# Side-chain swaps in a nanobody against ferredoxin–NADP(+) reductase

The target was a ferredoxin–NADP(+) reductase from the Bacteroidota/Chlorobiota group.

Target sequence: MPNLNPERYLRLTLTRRELFTDDVGVLHVEADEPISFTPGQYATLGLAEDDQPRPLLRPYSVIGTPGDTHLEFYLERVDDGQLTSRLWTLQPGATLWMRRKIVGRFVLDTDVQHHVMAATVTGVGPYLSILRTWLDTPTSERRNDRFLLIHGGSYADELGRYRREMAEYATEHNAITYVPTVSRPHEDPSWMGERGRVEDVLRKHWDASGFPLRNTALYTCGHPQMIDKAQGIGARAGLPDDRIHEEKYFVERHTSA

Starting nanobody sequence: EVQLVESGGGLVQPGGSLRLSCAASGFTVSSYTMGWFRQAPGQEREFVALIFGSRGSTDYEDSAKGRFTISRDNAKNTVYLQMNSLKPEDTGVYFCAAAGGIAYFDESYDYWGQGTQVTVSS

A model of the two together, with the target as the first chain:
């Protein structure tokens, strides 16, 4: 049984694994206390063993609402990855460990009102927390924000339940525009939405939004290639550096040798 | 073989400056999040600064902001920490580390140097 310092680490209970594909899914976890964080931040969580000197923890964007005890973590399994391959074997009731301190700067830029949010697959996590929290705020207290979310994957299944959640937000709220896009649509004949990589469709939807440059921020989270190209689009459009925000996928190392 | 080798530590008076270097081999520093951590006796390794991404974005722990500057030289595959206005509480062993993404805790960094001692005392 791990003997982790309770001033640094919080125990989590896995309540459910929600698989979207064989390799992409959501861990639902329950904490013993309310969890404080700023939407967009990430938790550092994973596994500990009795015979290990330190826990194996990785950063994952928190999907949830501040003050809740339930958290979601949207992740992709990496073949022979040190942590995710083990996470994919867990059953409900399993123990995970989390650093109590939740950190990160990838949060809503409140100096502007227009938010262009680009994500590949699991990169939508920060945006889910931001939007859930924005929607939980009573309309009379809510910021006058506009959101354009472009959420890409190779296949629609990778976007999973979160695609439906975000589409519902966009249907119910004029402030939210959601553009799911699939880069391999010929392999999913039922897909009727946008086609292409996030970076290939970003300019079209940004231009159509009419968002004023001087009151807009760009957020990029996910695959490094998408991040680089999307940020190039923002920079060429004239966004200052402090209005271009990024968070990369954490690249899990394969087993040594 | 991945290696990180720190240098530039030493004894300095309060208010002084030091420049730490971290020479990397076996990988490209611009492809990783490169971080500096500090460990005082009896304490965990604490985050000091990181640099990540193709644009070289940076972040700092609160007490380092305005005093420390992390940078990298991709041609030399080397990361630097310029430390100005040093205080006695900055004393500790400074480690260079590499991770696959942005991380503020040592459990998430895969590669570590051996450390270089920084001592700030009158």

Residues are numbered sequentially along each chain, without an antibody scheme. All structures and binding effects here were computed, and none was tested experimentally.

The site had two chemically different sides. The binder's CDR3 lay among the target's Arg54, Arg58 and Arg99 and against its Tyr9, Tyr42, Val103 and Phe250, while binder framework residue Glu44 paired with target Arg8 and Arg99. CDR2 faced the target's acidic Asp228, Asp241 and Glu246, and also reached its Arg105. Each mutant was compared with the baseline, meaning the best design up to that point.

## 1. Y32E+E107W

Binder Tyr32 hydrogen-bonded to target Arg253. Binder Glu107 formed a salt bridge with target Arg99, hydrogen-bonded to Tyr9 and lay against Pro55 and Leu57. With Y32E+E107W, predicted association was strongly disfavored relative to the starting design. The mutant could not be placed reliably, perhaps in part because a bulky, neutral indole had replaced a well-paired carboxylate.

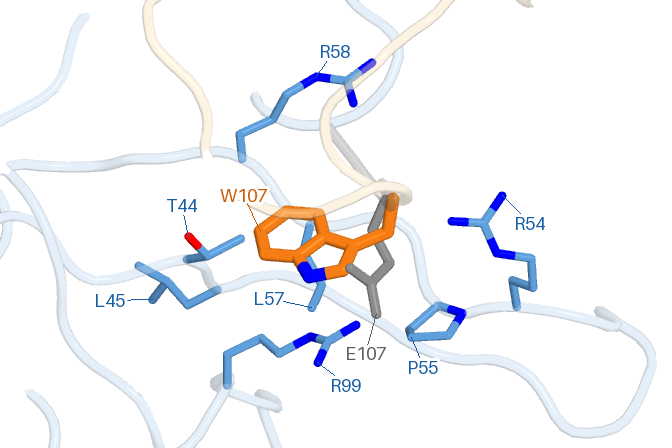
E107W is overlaid on the earlier pose near target Arg54, Leu57 and Arg99, with the old side chain gray, the new one orange and target residues blue. Throughout, dashed lines are the polar contacts of just the one model drawn; some don't hold up in repeat predictions, and the text doesn't count them.

## 2. G101L+F105E+E107N

Besides Glu107, this mutant changed Gly101, which grazed target residues 249–251, and Phe105, which rested on target Thr44, Arg99, Lys101 and Val103. Our model estimated that G101L+F105E+E107N greatly diminished binding. No dependable pose emerged. Losing both aromatic packing and the charge at 107 was a plausible cause.

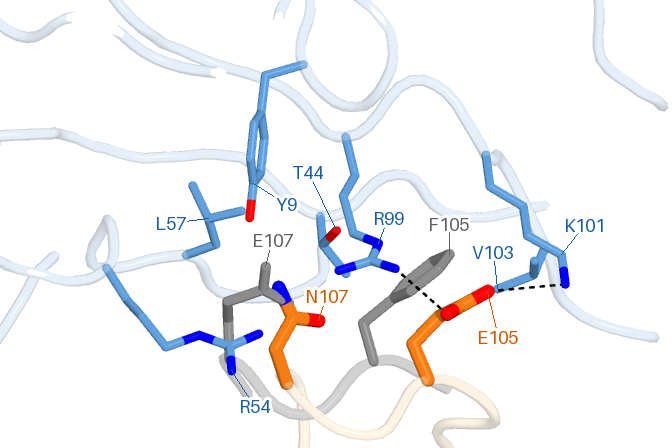
E107N and F105E are shown with target Tyr9, Thr44, Arg99 and Val103.

## 3. T58D+E107R

Binder Thr58 made a backbone hydrogen bond to target Arg105, and Glu107 paired with target Arg99. The prediction classed T58D+E107R as strongly affinity-reducing. The binding geometry was uncertain, but an arginine at 107 would probably be repelled by the target's nearby arginines.

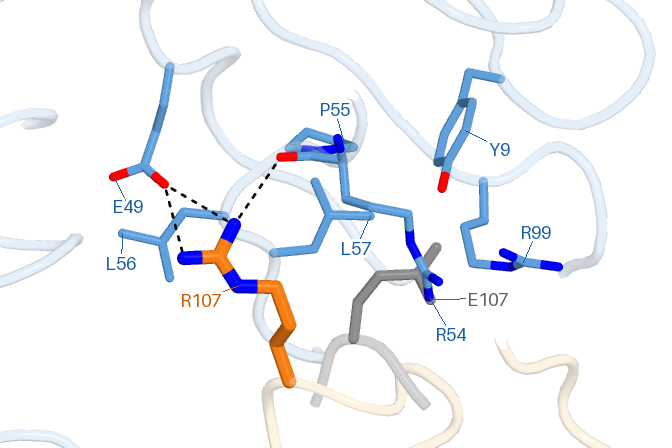
E107R is shown with target Tyr9, Arg54 and Arg99.

## 4. S57R+E107D+D110Y

Along with Glu107, the swaps replaced Ser57, which just reached target Glu246, and Asp110, which paired with target Arg58 and leaned on Arg253. The computed consequence of S57R+E107D+D110Y was strengthened binding, and it became the baseline.

The new Arg57 hydrogen-bonded to the target backbone at Asp241 and Ile244, Asp107 bridged target Arg54 and Arg99, and Tyr110 lay against target Phe250 and Arg253. Binder Gly100 and Ser108 lost their hydrogen bonds to the target backbone. A long cation reaching into the acidic patch may have helped, though no swap was isolated.

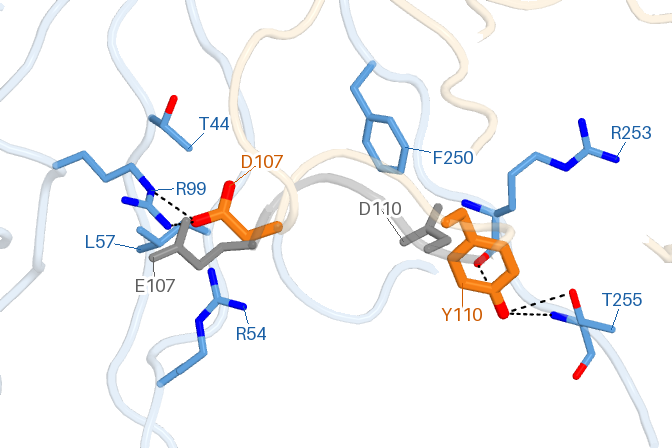
E107D and D110Y are shown with target Arg54, Arg99, Phe250 and Arg253.

## 5. F52K+G100N

Binder Phe52 sat against target Glu246, while Gly100 now only skimmed target residues 248–250. For F52K+G100N, the model's call was much worse, with no trustworthy placement. Lysine beside a glutamate looked attractive on charge alone, but the ring's packing may have mattered more, or position 100 may have needed glycine's flexibility.

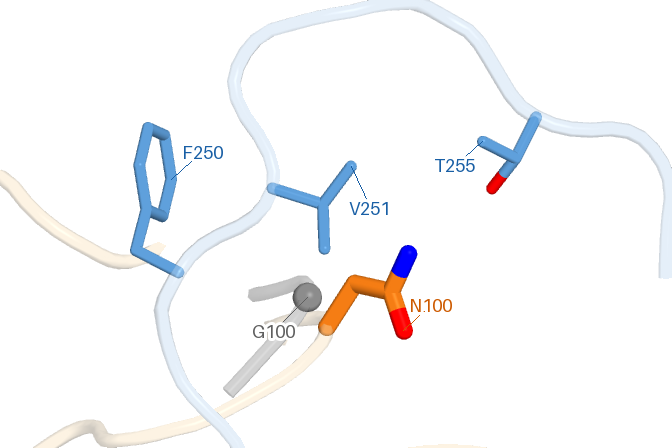
G100N is shown with target Phe250, Val251 and Thr255.

## 6. G101Y+Y110D

Binder Gly101 lightly touched target residues 248–250, and Tyr110 covered target Phe250 and Arg253. The predicted outcome of G101Y+Y110D was a loss of binding. Tyr101 hydrogen-bonded to target Arg58 and packed against it and Pro59, while Asp110 regained its Arg58 salt bridge. These additions apparently did not offset the costs, which included binder Tyr32 releasing target Arg253.

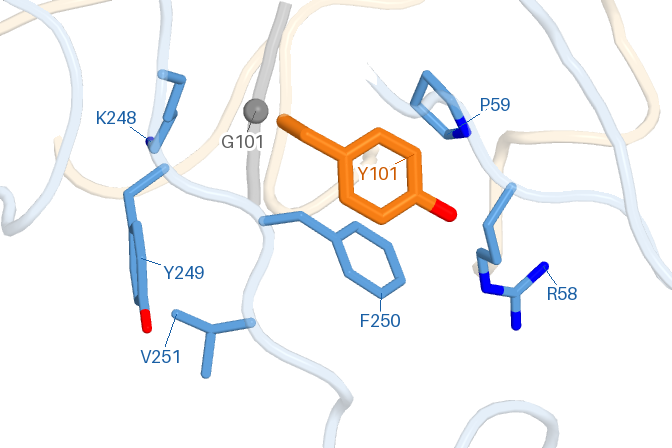
G101Y is shown with target Arg58, Pro59 and Phe250.

## 7. S31K+Y32L+Y111S

Binder Tyr32 packed and hydrogen-bonded with target Arg253. Ser31 brushed target Lys248, and Tyr111 brushed target Arg253 and Thr255. With S31K+Y32L+Y111S, modeled association was on par with the baseline, which was retained. Lys31 stayed marginal, Leu32 and Ser111 made no lasting contact, and binder Arg55 gained packing against target Ile244. This suggested that the two tyrosines were dispensable.

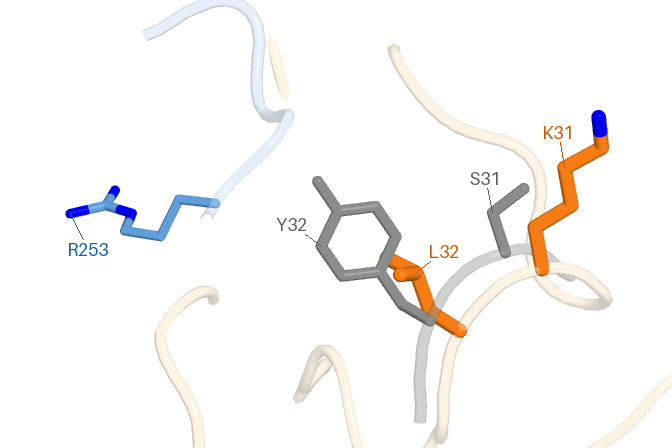
Y32L and S31K are shown with target Arg253.

## 8. D59Y+Y110F

Binder Asp59 formed a salt bridge with target Arg105, and Tyr110 rested on target Phe250 and Arg253. Our model estimated that D59Y+Y110F sharply diminished binding. There was no reliable pose to inspect. Since phenylalanine preserved the ring at 110, replacing the small acid at 59 seemed the likelier cause, though the two were not separated.

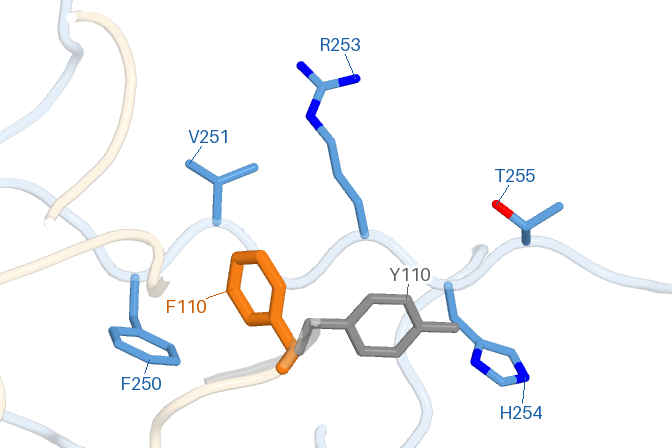
Y110F is shown with target Phe250 and Arg253.

## 9. Y104Q+D107E

Binder Tyr104 lay across target Tyr42, Val103 and Gly104, with a backbone hydrogen bond to Tyr42. Asp107 paired with target Arg54 and Arg99. Y104Q+D107E was classed as affinity-enhancing in the prediction and became the baseline.

Gln104 kept only the Val103 contact. The restored Glu107 held target Arg99 and again reached Tyr9, Pro55, Leu57 and Arg58, plausibly helped by its extra methylene. Elsewhere, binder Arg57 gained a salt bridge to target Glu246, Gly100 recovered its backbone bond to target Val251, and Tyr32 left target Arg253. Either swap could have driven the gain.

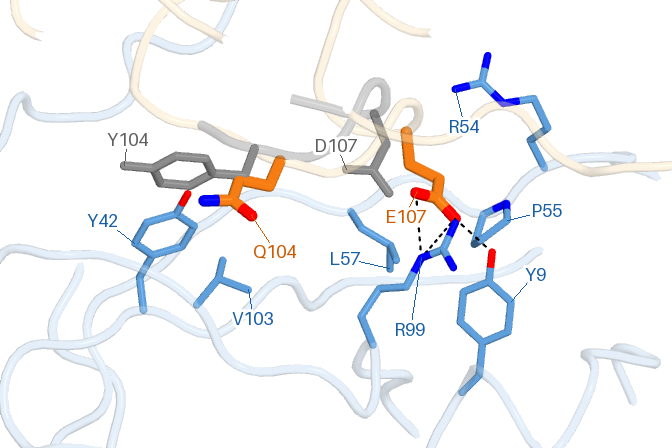
D107E and Y104Q are shown with target Tyr9, Tyr42, Arg99 and Val103.

## 10. R57F+A103I

Binder Arg57 now bridged target Asp241 and Glu246 and bonded to the Ile244 backbone. Ala103 had only glancing contact with target Tyr42, Pro59 and Phe250. The computed call on R57F+A103I was much worse, and the binder's position was unresolved. Phenylalanine could supply none of arginine's polar interactions, and isoleucine may have crowded CDR3.

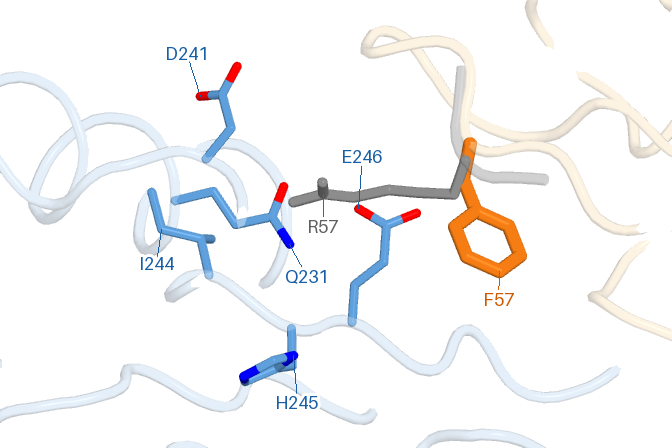
R57F is shown with target Asp241, Ile244 and Glu246.

## 11. R55K+R57K

Binder Arg55 lay against target Gln231 and, like Arg57, paired with target Asp241. The expected outcome of R55K+R57K was a loss of binding. Lys55 scarcely reached Asp241, Lys57 kept only the Ile244 backbone bond, and binder Ser54 lost its hydrogen bond to target Asp228. With charge unchanged, the likely difference was arginine's reach and broad hydrogen-bonding head.

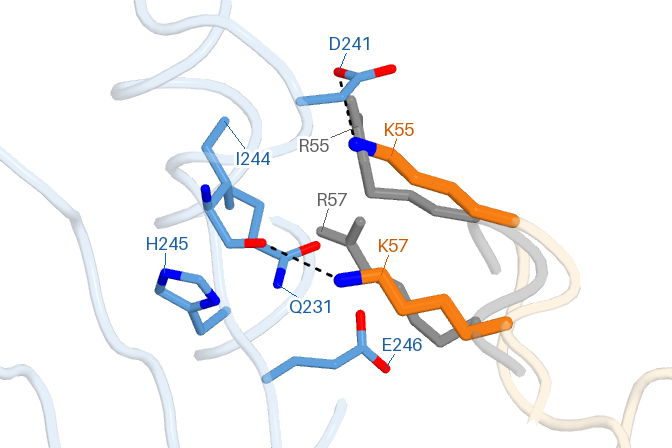
R57K and R55K are shown with target Gln231, Asp241, Ile244 and Glu246.

## 12. Y32T+E107T+Y110R

Binder Tyr32 now merely grazed target Lys248, whereas Glu107 engaged target Tyr9 and Arg99, and Tyr110 covered target Phe250 and Arg253. The modeled outcome of Y32T+E107T+Y110R was a large loss of binding. No convincing pose was found. Removing an acid and adding a cation probably both suited this basic surface poorly.

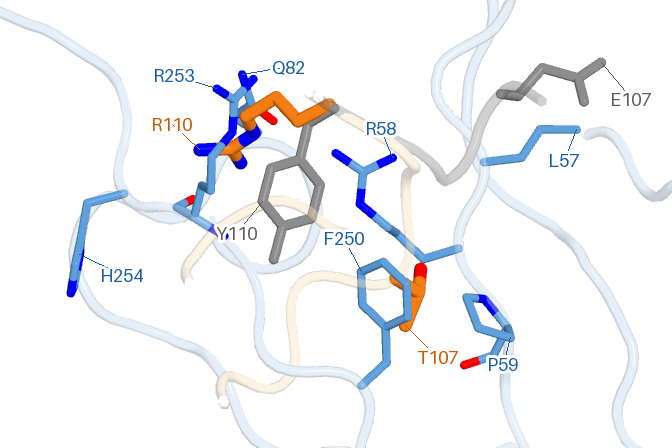
E107T and Y110R are overlaid on the earlier pose near target Leu57, Arg58, Phe250 and Arg253.

## 13. R57K+F105V

Binder Arg57 held target Asp241, Ile244 and Glu246, while Phe105 rested on target Thr44, Arg99 and Lys101. With R57K+F105V, predicted association was strongly disfavored relative to the baseline.

Lys57 again made no salt bridges, and Val105 kept Thr44 and Arg99 but missed Lys101. Binder Glu44 lost target Arg99 and Gly100 lost target Val251, although Asp106 and Glu107 picked up target Arg8. The smaller residue at 105 may have compounded the cost of lysine by letting CDR3 shift.

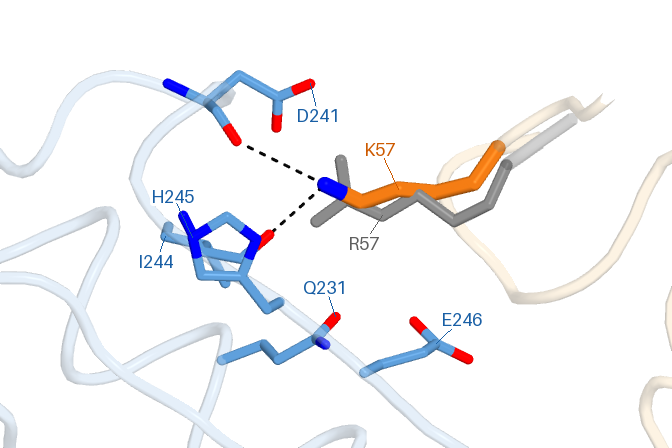
R57K is shown with target Asp241, Ile244 and Glu246.

## 14. G100R+Q104Y+Y110D

Binder Gly100 shared a backbone hydrogen bond with target Val251, Gln104 touched target Val103, and Tyr110 lay on target Phe250 and Arg253. Our model estimated that G100R+Q104Y+Y110D diminished binding. Arg100 lost the backbone bond, while Tyr104 regained target Tyr42 and Asp110 paired with target Arg58. Binder Ile102 came away from Tyr42, so the loop may have been seated less well.

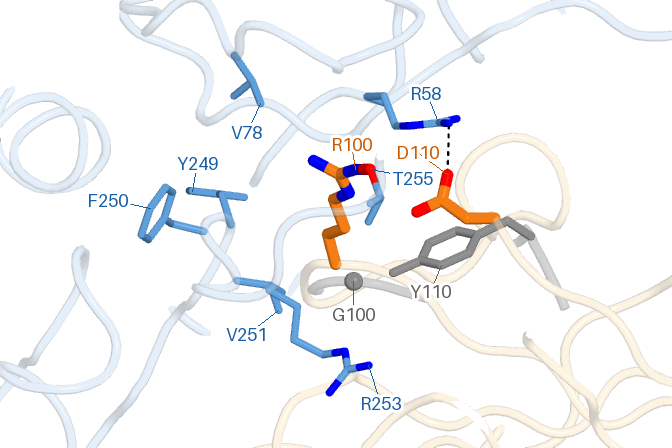
G100R and Y110D are shown with target Arg58, Phe250 and Val251.

## 15. Q104Y+Y110D

This mutant kept Gly100, changing only Gln104, on target Val103, and Tyr110, on target Phe250 and Arg253. The prediction classed Q104Y+Y110D as affinity-reducing. The contacts with target Tyr42 and Arg58 returned as before, so a loss did not require G100R. Together with mutant 9, this hinted that glutamine suited 104 better than tyrosine, a preference the contacts did not explain.

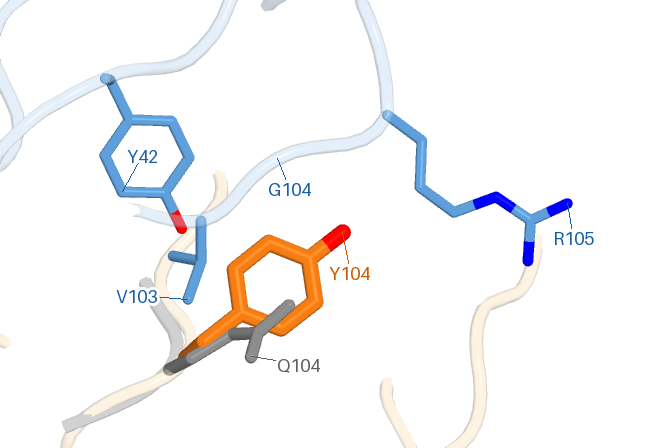
Q104Y is shown with target Tyr42, Val103 and Gly104.

## 16. F52H+G100L+G101F

Binder Phe52 packed against target Glu246, Gly100 bonded to target Val251, and Gly101 skirted target residues 248–251. The computed consequence of F52H+G100L+G101F was greatly weakened binding. The complex could not be modeled with confidence. Replacing both glycines may have distorted the loop, although the more polar ring at 52 could also have been responsible.

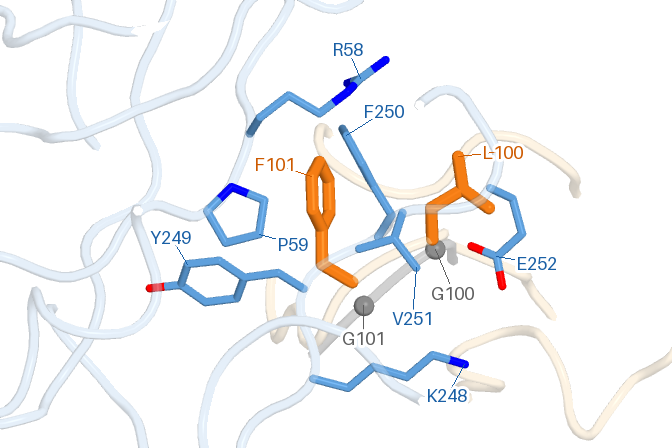
G101F and G100L are shown with target Tyr249, Phe250 and Val251.

## 17. T58W+Y110D

Binder Thr58 by now made little contact with target Arg105, and Tyr110 still covered target Phe250 and Arg253. The model's call on T58W+Y110D was better, making it the baseline.

Trp58 packed against Arg105 and made a backbone hydrogen bond to it, while Asp110 hardly reached target Arg58. Binder Phe52 gained target Glu247, although Arg57 lost its salt bridge to target Glu246 and Gly100 its bond to target Val251. Because Y110D had otherwise appeared only in poorer mutants, an indole lying against arginine was the more plausible source of the gain, but it was never tested alone.

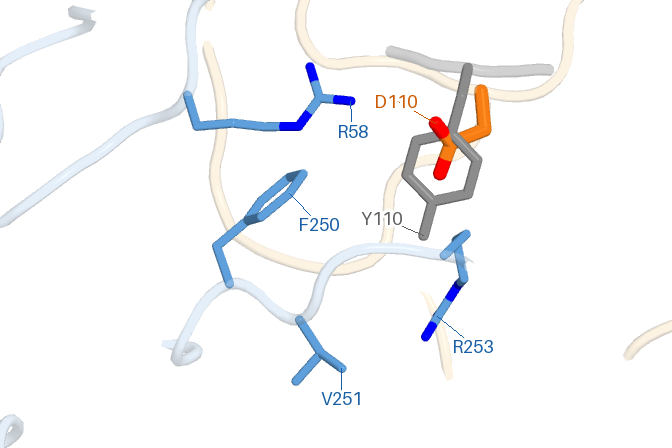
Y110D is shown with target Arg58, Phe250 and Arg253.

## The final design and the target's preferences

Mutant 17 was the best overall, with a confidently modeled interface and much better predicted binding than the start. It carried S57R+T58W+Y104Q, positions 107 and 110 having returned to their original residues.

Final sequence: EVQLVESGGGLVQPGGSLRLSCAASGFTVSSYTMGWFRQAPGQEREFVALIFGSRGRWDYEDSAKGRFTISRDNAKNTVYLQMNSLKPEDTGVYFCAAAGGIAQFDESYDYWGQGTQVTVSS

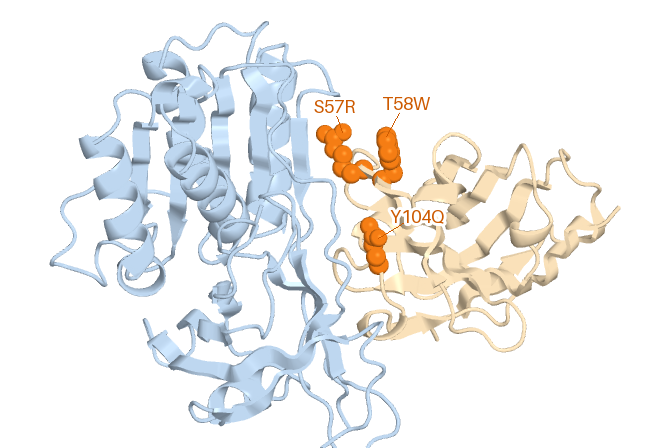
The final complex is shown with the target pale blue, the binder pale orange and the side chains that differ from the start as orange spheres.

Every mutant combined swaps, so preferences at single positions remain inferences. In CDR2, the predictions favored arginines at 55 and 57 against target Asp241, phenylalanine at 52 against target residues 246–248, and tryptophan at 58 with aspartate at 59 beside target Arg105.

In CDR3, they favored an acid at 107, preferably glutamate, facing target Arg99 and Tyr9, with the unvaried binder Glu44 and Asp106 pairing with the same basic patch. They also favored phenylalanine at 105 against target Thr44 and Arg99, glutamine at 104 against target Val103, and small residues at 100, 101 and 103. Binder positions 31, 32 and 111 looked tolerant, and 110 accepted tyrosine or aspartate depending on its companions.

The predictions argued against removing the charge at 107, substituting lysine for the CDR2 arginines, replacing Phe52 or Phe105, and putting bulky residues in place of Gly100 and Gly101.